# Designing an antibody against 4a-hydroxytetrahydrobiopterin dehydratase

Target, 4a-hydroxytetrahydrobiopterin dehydratase from Bacteroidota: MAGNNRNHLWDHKETRLERTFVLPSFQASLDFVAAVGAIAEACNHHPFIAIDYRTVVLYSTTHDEGNVVTDLDHELAQKIDAAFAAVD

Starting antibody Fv, numbered sequentially along each chain: VH: QVQLQQPGAELVQPGTSVRLSCKASGYTFTKDIMHWVKQRPGQGLEWIGEIIPFVGAANYNEKFKTKATLTVDKSSSTAYMQLSSLTSEDSAVYYCTRFNSYGNKRAYWGQGTLVTVSA VL: DIQMTQSPASLSASVGETVTITCRASGNVRKYFAWYQQKQGKSPQLLVYNTDKLADGVPSRFSGSESGTQYSLKINSLQPEDFGSYYCQHSLSTPPTFGSGTKLELK

The predicted pose of the binder on its target:
């Protein structure tokens, strides 16, 4: 069995993790982003957030380390995925 | 002033369940993550899990995944932890906390609830 | 999971002495490391976060440091209020884990 892919639903770029989320409505997009905001504040680690109607795009990188992916990004992504599963 | 209020003690019988409460005040309950920690004498501190109050999503330490269930009531700013199938191993002090995780300096702890599972 | 091996389990010291408590992490936790003080009958209180940053209100006689996977809490010139238990904790990832504790006793 191949090893586990950490945060396999996210696109693993050299400088960031990315994921696009599709919500059932614009209000659901806003509610999801509010949850992402709460997670980011709790983790003291903040993603780029773009809302395009029912689509939410998130990028996560660690600026203090020269715009690379660190464990902070992976932990943030994991919590965001849990939040999406609870909302969707 | 941030406060996390917990009842001081619960005396319970083996094989039953108990629900511990943690009432938060002094901050916006849905803008942080609530953690739960167990402390037995001589055993130190163990992280049980966390809950994201905004959505009610919980993450558990694998050791406690079948023992503990975390919930929240947003309208009363209260977090709950239910402990099931109680044994003497569950006798401990249980804290709710906004502790330091992910490198931030927040550290607010409840006073703890002493759970005693009597024979 | 990353485990914290804390030493010593207990330590006797006099007021005015300097003491050091150590923890070894079983994996690389980088800067995501904290120290807590717990006085008898009280909840844990944060002393140090991010390895070497003092929490608000913590006297400068407390300091944290690292060397590889080993982390140290140093208390210069012990005061009577410093006696109690001390715990290390990593906060890099889930689950965060704690050391087994060090009881710092007078004498």
């Amino acid at each position: 069995m191949a090893g586990n892919n950490r945060n396999h639903l996210w696109d693993h770029k050299e400088t960031r993790l990315e994921r696009t989320f599709v919500l059932p409505s614009f209000q659901a997009s806003l509610d999801f982003v509010a949850a992402v905001g709460a997670i980011a504040e709790a983790c003291n680690h903040h993603p780029f957030i773009a809302i395009d109607y029912r689509t939410v795009v998130l990028y996560s990188t660690t600026h203090d380390e020269g715009n690379v992916v660190t464990d902070l990004d992976h932990e943030l992504a994991q919590k965001i995925d849990a939040a999406f599963a609870a909302v969707d | 002033q941030v406060q996390l209020q917990q009842p001081g003690a619960e005396l319970v019988q083996p094989g039953t369940s108990v629900r511990l409460s943690c009432k938060a005040s002094g901050y916006t309950f849905t803008k942080d993550i609530m953690h739960w920690v167990k402390q037995r004498p001589g055993q130190g501190l163990e992280w049980i899990g966390e809950i994201i109050p905004f959505v009610g999503a919980a993450n558990y330490n694998e050791k406690f995944k079948t023992k503990a269930t975390l919930t929240v009531d947003k309208s009363s700013s209260t977090a709950y932890m239910q402990l099931s199938s109680l044994t003497s191993e569950d006798s401990a002090v249980y804290y709710c906390t906004r502790f330091n995780s992910y490198g931030n300096k927040r550290a607010y702890w409840g006073q703890g609830t002493l759970v005693t599972v009597s024979a | 999971d990353i485990q914290m091996t804390q030493s010593p389990a207990s330590l006797s010291a006099s007021v005015g002495e300097t003491v050091t408590i150590t923890c070894r992490a079983s994996g690389n936790v980088r800067k995501y490391f904290a120290w807590y003080q717990q006085k008898q009958g009280k909840s844990p209180q944060l002393l140090v976060y991010n390895t070497d940053k003092l929490a608000d209100g913590v006297p400068s006689r407390f300091s944290g440091s690292e060397s590889g996977t080993q982390y140290s809490l140093k208390i210069n010139s012990l005061q009577p209020e410093d006696f109690g238990s001390y715990y290390c904790q990593h906060s890099l990832s889930t689950p965060p884990t704690f050391g087994s504790g060090t009881k710092l006793e007078l004498k």

All structures and binding outcomes here are computed predictions, and none has been measured.

## Round 1: heavy Asp32 to Ser, Glu50 to Asp, Phe54 to Leu; light Leu92 to Ala

Heavy Asp32 grazes target Ala42, heavy Glu50 forms a salt bridge with target Lys79, and heavy Phe54 rests on target Ala34 and Ala35. Light Leu92 lies against target Asp71. What happens when all four shrink?

Prediction: Affinity is expected to decrease sharply, and the starting design stays. The variant has no reliable pose, so its contacts cannot be read and no single mutation can be blamed.

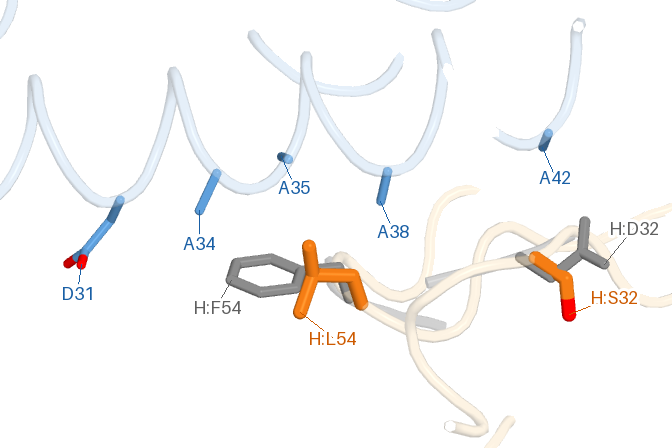
Heavy Phe54 to Leu and Asp32 to Ser, overlaid on the earlier pose near target Asp31, Ala34, Ala35, Ala38 and Ala42, with old side chains gray, new ones orange and target residues blue. In every panel, a dashed line is a polar contact in that particular model; the text follows the consensus of the predictions, so the two can differ.

## Round 2: light Leu92 to Phe

Light Leu92, in CDR-L3, touches target Asp71. How does an aromatic ring fare here?

Prediction: The variant scores below the starting design and is dropped. Phe reaches target Leu72 as well as Asp71, so the contacts alone do not explain the loss. The rigid ring may fit less comfortably than Leu.

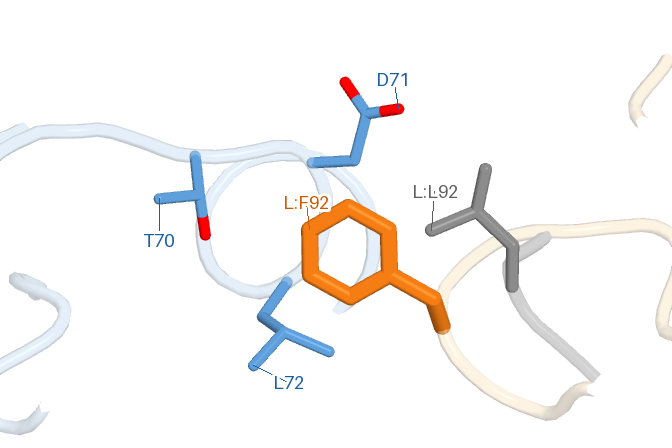
Light Leu92 to Phe beside target Thr70, Asp71 and Leu72.

## Round 3: light Tyr32 to Arg

Light Tyr32, in CDR-L1, packs against target Leu72. What does a long, positive side chain do in its place?

Prediction: This is expected to be a stronger binder, and it becomes the best design so far. Arg keeps the Leu72 contact and hydrogen bonds to the backbone of target Cys43 and Asn44, while light Arg30 gains target Thr70. Backbone carbonyls are often exposed where a helix turns into a loop, as here, which probably suits Arg's hydrogen bond donors.

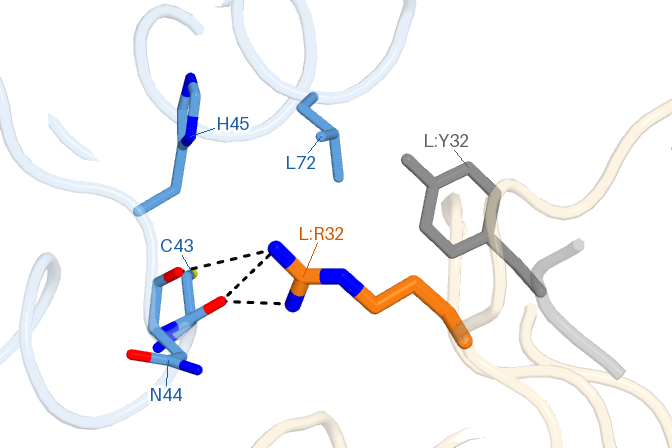
Light Tyr32 to Arg with target Cys43, Asn44, His45 and Leu72.

## Round 4: heavy Lys31 to Ser, Ser101 to Thr; light Arg32 to Lys, Thr94 to Asp

Heavy Lys31 brushes target Ala38, and heavy Ser101 has no steady partner. Light Arg32 engages target Cys43, Asn44 and Leu72, and light Thr94 hydrogen bonds to target Glu75. How does this set compare?

Prediction: Affinity is predicted to decrease, so the set is discarded. Heavy Ser31 still brushes Ala38, and heavy Thr101 meets target Ala42. Light Lys32 keeps Cys43 and Leu72 but loses the Asn44 bond. Light Asp94 retains a backbone bond to Glu75 and forms a salt bridge with target Lys79, but brings its negative charge close to Glu75. Either the lost bond or the repulsion could contribute.

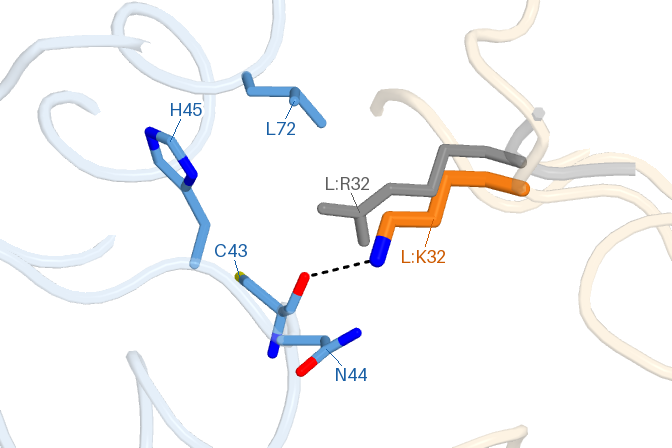
Light Arg32 to Lys with target Cys43, Asn44, His45 and Leu72.

## Round 5: heavy Phe54 to Ile

Heavy Phe54, in CDR-H2, sits on Ala34 and Ala35 of a target helix. What follows from exchanging its ring for a branched chain?

Prediction: The mutation is predicted to stabilize the complex and is carried forward. Ile touches the same two alanines, so no new partner accounts for the gain. A compact hydrophobic group may simply sit better on this shallow surface.

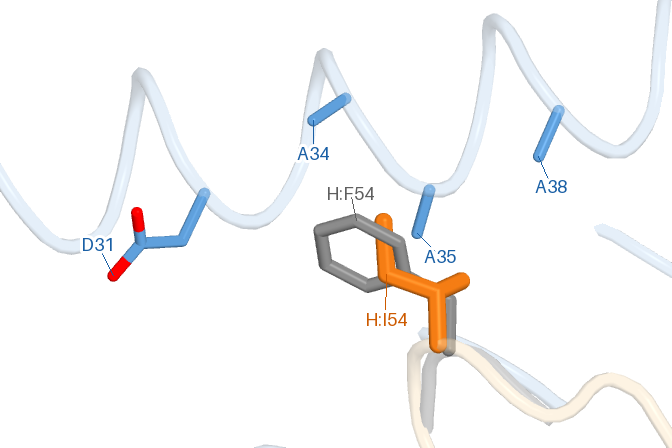
Heavy Phe54 to Ile against target Asp31, Ala34, Ala35 and Ala38.

## Round 6: heavy Val55 to Phe

Heavy Val55 contacts Ala83, Ala86 and Val87 on another target helix. How does a larger hydrophobic residue compare?

Prediction: The result is a large predicted loss, and Val stays. Phe keeps Val87 but trades Ala83 and Ala86 for target Asp31, Phe32 and Ala35, while heavy Ala57 loses target Ala82. The ring probably disturbs the loop's close fit against the helix.

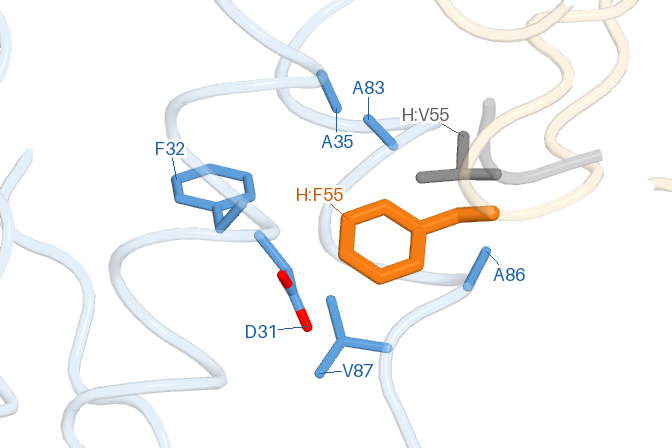
Heavy Val55 to Phe among target Asp31, Phe32, Ala35, Ala83, Ala86 and Val87.

## Round 7: heavy Ala57 to Lys

Heavy Ala57, also in CDR-H2, lies against target Ala82. What is the effect of adding length and charge?

Prediction: This is expected to be a much weaker binder and is set aside. Lys still touches Ala82 but finds no salt bridge, and heavy Val55 loses target Val87. This alanine-rich patch seems to offer little to a long, charged residue.

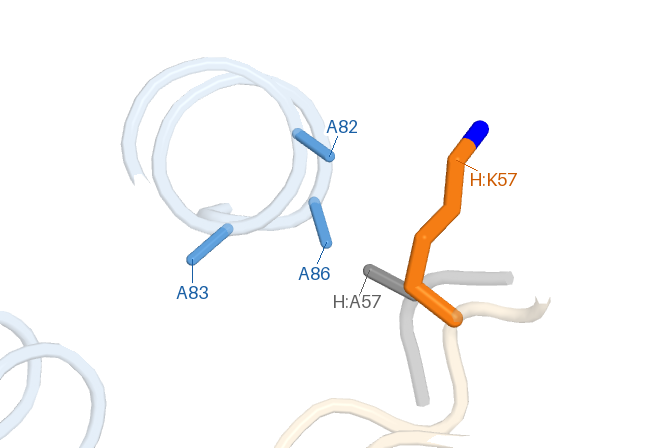
Heavy Ala57 to Lys near target Ala82, Ala83 and Ala86.

## Round 8: light Arg30 to Tyr

Light Arg30, in CDR-L1, forms a salt bridge with target Glu65 and leans on target Thr70 and Leu72. What changes with a neutral aromatic residue?

Prediction: The variant scores about level with the best design so far, which keeps Arg. Tyr packs against all three residues, perhaps making up for the lost salt bridge.

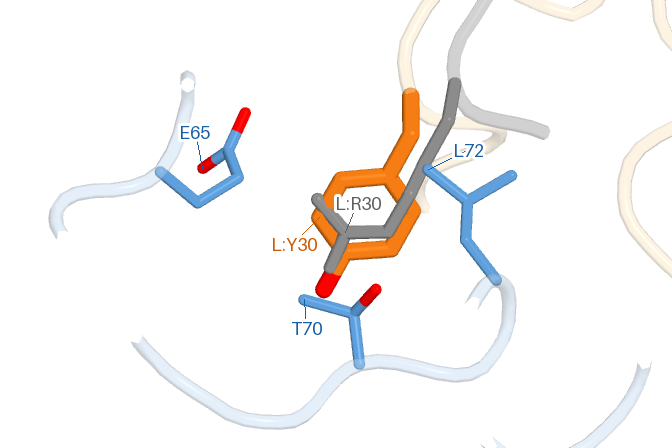
Light Arg30 to Tyr with target Glu65, Thr70 and Leu72.

## Round 9: heavy Asp32 to Asn

Heavy Asp32, in CDR-H1, makes only glancing contact with target Ala42. What happens when it keeps its shape but loses its charge?

Prediction: The mutation is predicted to destabilize the complex severely, so Asp remains. Asn has no steady target contact, but losing so faint a touch hardly explains the result. Asp may help shape the antibody's own loops.

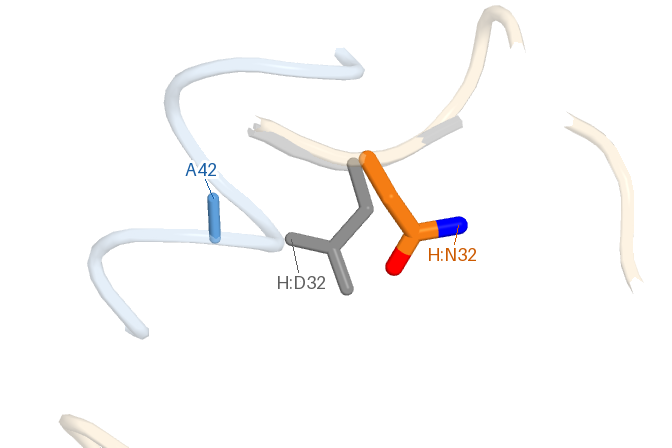
Heavy Asp32 to Asn near target Ala42.

## Round 10: heavy Asn100 to Pro

Heavy Asn100, in CDR-H3, also just grazes target Ala42. How does a residue that restricts the backbone fare?

Prediction: Computed affinity is essentially unchanged, and Asn is retained. Pro makes no lasting target contact, suggesting that this side chain contributes little in the current design.

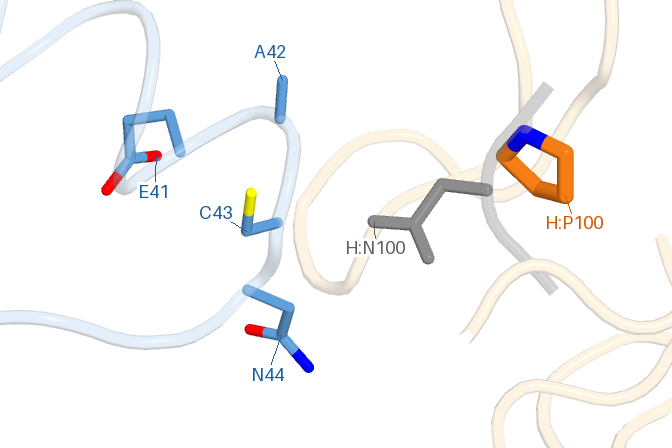
Heavy Asn100 to Pro near target Glu41, Ala42, Cys43 and Asn44.

## Round 11: light Arg32 to Tyr

Light Arg32 bonds to the backbone of target Cys43 and Asn44 and touches target Leu72. With heavy Ile54 now present, how does the original Tyr compare?

Prediction: The reversal is a predicted loss, and Arg stays. Tyr keeps only Leu72, and light Arg30 loses target Thr70. Heavy Tyr102 gains Cys43 and light Lys31 forms a salt bridge with target Asp64, but these apparently do not compensate. As in round 3, the backbone hydrogen bonds seem to matter.

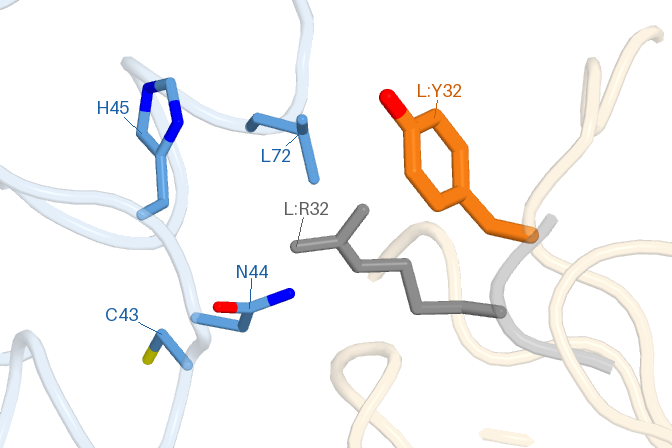
Light Arg32 to Tyr with target Cys43, Asn44, His45 and Leu72.

## Round 12: heavy Ile52 to Val, Tyr102 to Ala, Gly103 to Ser; light Val29 to Ile

Heavy Ile52 touches target Ile39, and heavy Tyr102 rests on target Asn44. Heavy Gly103 and light Val29 have no steady target partners. What do these mutations do together?

Prediction: Affinity is predicted to increase, and all four are carried forward. In CDR-H3, Ala102 packs against target Glu41 and Asn44 and makes a backbone-to-backbone hydrogen bond with Glu41. Ser103 bonds to Glu41 through both its backbone and its side chain.

Heavy Val52 touches target Ala35 and Ile39, while light Ile29 still has no steady contact. Heavy Ile33 gains target Ala38 and Ile39, and heavy Ile54 gains target Asp31. Heavy Ala57 loses target Ala82, and light Leu92 loses target Asp71. Removing the bulky Tyr may let CDR-H3 settle against Glu41, but the credit belongs to the whole set.

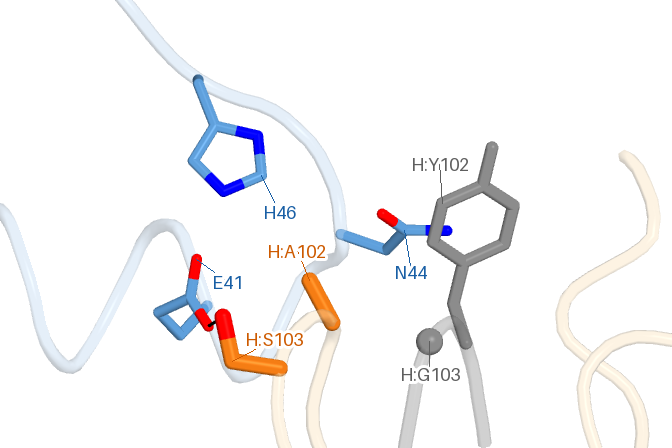
Heavy Tyr102 to Ala and Gly103 to Ser near target Glu41, Asn44 and His46, with the old binder overlaid on the new pose.

## Round 13: heavy Ile33 to Ser, Val52 to Ile, Ser101 to Gly, Ala102 to Val

Heavy Ile33 covers target Ala38 and Ile39, and heavy Val52 covers target Ala35 and Ile39. Heavy Ser101 and Ala102 both touch target Glu41, with Ala102 also reaching target Asn44. How does redistributing their bulk affect the complex?

Prediction: The variant scores far below the best design so far and is dropped. Ser33 and Gly101 lose steady contact, Val102 keeps only Asn44, and Ile52 retains both partners. Heavy Ser103 gives up its earlier Glu41 bonds and touches Asn44, although it and heavy Asn100 now bond to Glu41's backbone. Lost hydrophobic packing and a rearranged CDR-H3 are both plausible causes.

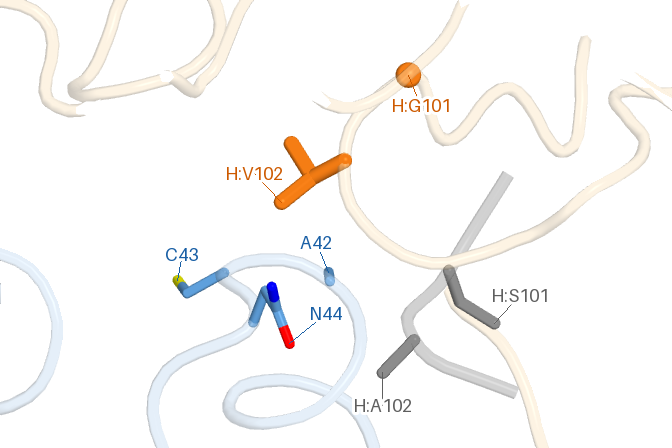
Heavy Ala102 to Val and Ser101 to Gly near target Ala42, Cys43 and Asn44, with the old binder overlaid on the new pose.

## Round 14: heavy Glu50 to Ser, Ser103 to Gly; light Asn50 to Asp, Leu92 to Thr

Heavy Glu50 pairs with target Lys79, and heavy Ser103 bonds to target Glu41. Light Asn50 skims target Asn44, and light Leu92 now rests on target Leu72. Where does this combination land?

Prediction: Affinity is expected to decrease greatly, and none of the four is kept. Heavy Ser50 and Gly103 have no steady partners, light Asp50 still skims Asn44, and light Thr92 only brushes target Leu72 and Glu75. Heavy Val55 loses target Val87, and heavy Ser101 loses Glu41. Several anchors weaken at once, so their separate costs are unknown.

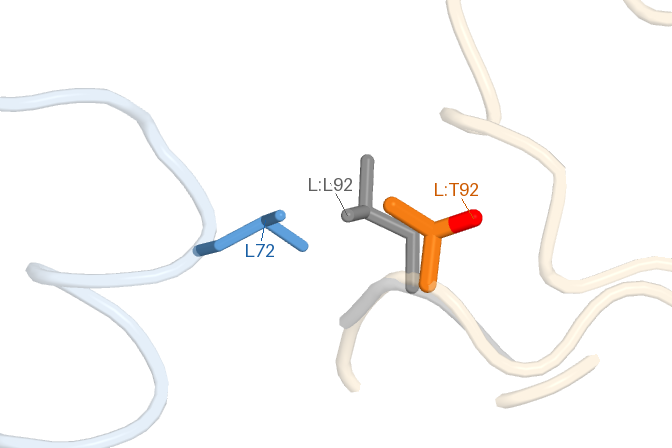
Light Leu92 to Thr beside target Leu72.

## Round 15: heavy Glu50 to Tyr

Heavy Glu50, in CDR-H2, makes the salt bridge to target Lys79. What does Tyr do here as a single mutation?

Prediction: The variant is expected to be a weaker binder, so Glu stays. Tyr hardly reaches Lys79. Heavy Val55 shifts from target Ala83 and Ala86 toward Asp31, light Leu92 loses target Leu72, and light Ser93 gains target Glu75. The salt bridge probably helps position the antibody, though the ring's bulk could also cause these shifts.

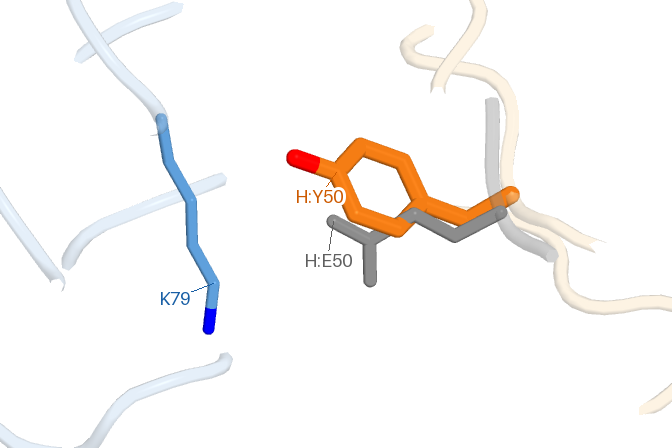
Heavy Glu50 to Tyr beside target Lys79.

## Round 16: light Leu92 to Glu

Light Leu92 packs against target Leu72. How does an acidic residue of similar size compare?

Prediction: A large predicted loss leaves Leu in place. Glu makes only faint contact with Leu72, heavy Val55 loses target Val87, and light Arg30 loses target Thr70. A carboxylate probably suits neither the hydrophobic Leu72 nor the nearby target acids Asp71 and Glu75.

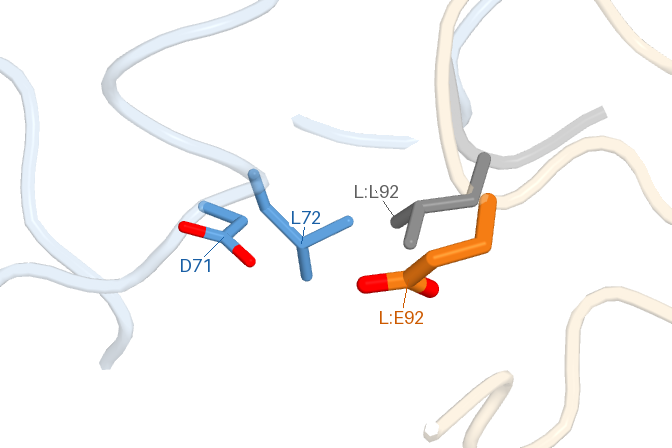
Light Leu92 to Glu with target Asp71 and Leu72.

## The best design overall

The round 12 design is the best overall: VH: QVQLQQPGAELVQPGTSVRLSCKASGYTFTKDIMHWVKQRPGQGLEWIGEIVPIVGAANYNEKFKTKATLTVDKSSSTAYMQLSSLTSEDSAVYYCTRFNSASNKRAYWGQGTLVTVSA VL: DIQMTQSPASLSASVGETVTITCRASGNIRKRFAWYQQKQGKSPQLLVYNTDKLADGVPSRFSGSESGTQYSLKINSLQPEDFGSYYCQHSLSTPPTFGSGTKLELK

It carries heavy Ile52 to Val, Phe54 to Ile, Tyr102 to Ala and Gly103 to Ser, with light Val29 to Ile and Tyr32 to Arg. Its interface is modelled with confidence, and it is expected to be a much stronger binder than the starting design.

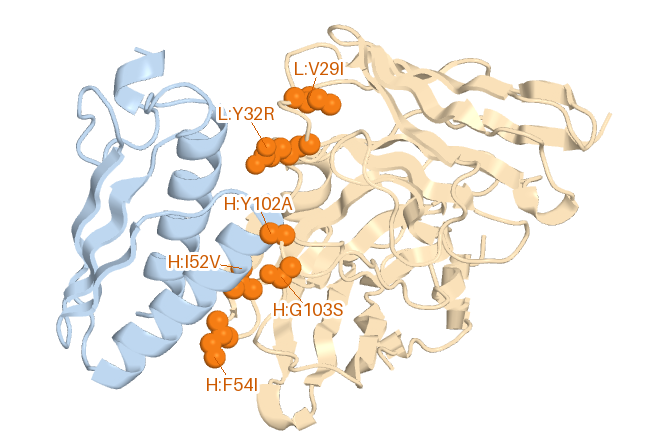
The whole final complex, with the target pale blue, the binder pale orange and side chains that differ from the start as orange spheres.

## What this target wants from a binder

The predictions favor compact hydrophobic residues against the target's alanine-rich helices. Heavy Ile33, Val52 and Ile54 cover target Ala34, Ala35, Ala38 and Ile39, while heavy Val55 and Ala57 meet the stretch bearing target Ala83, Ala86 and Val87.

Around that patch, they favor well-placed polar partners: heavy Glu50 for target Lys79, light Arg32 for the backbone of target Cys43 and Asn44, and light Thr94 for target Glu75. Small residues at heavy 101 to 103 fit against target Glu41, though they were only tested in combinations. Near target Leu72, Leu is the preferred choice among those tried at light 92, while light 30 accepts Arg or Tyr.

The predictions argue against Phe at heavy 54 or 55, Lys at heavy 57, Tyr at heavy 50 or light 32, and Phe or Glu at light 92. They also favor keeping heavy Asp32, even though it scarcely meets the target.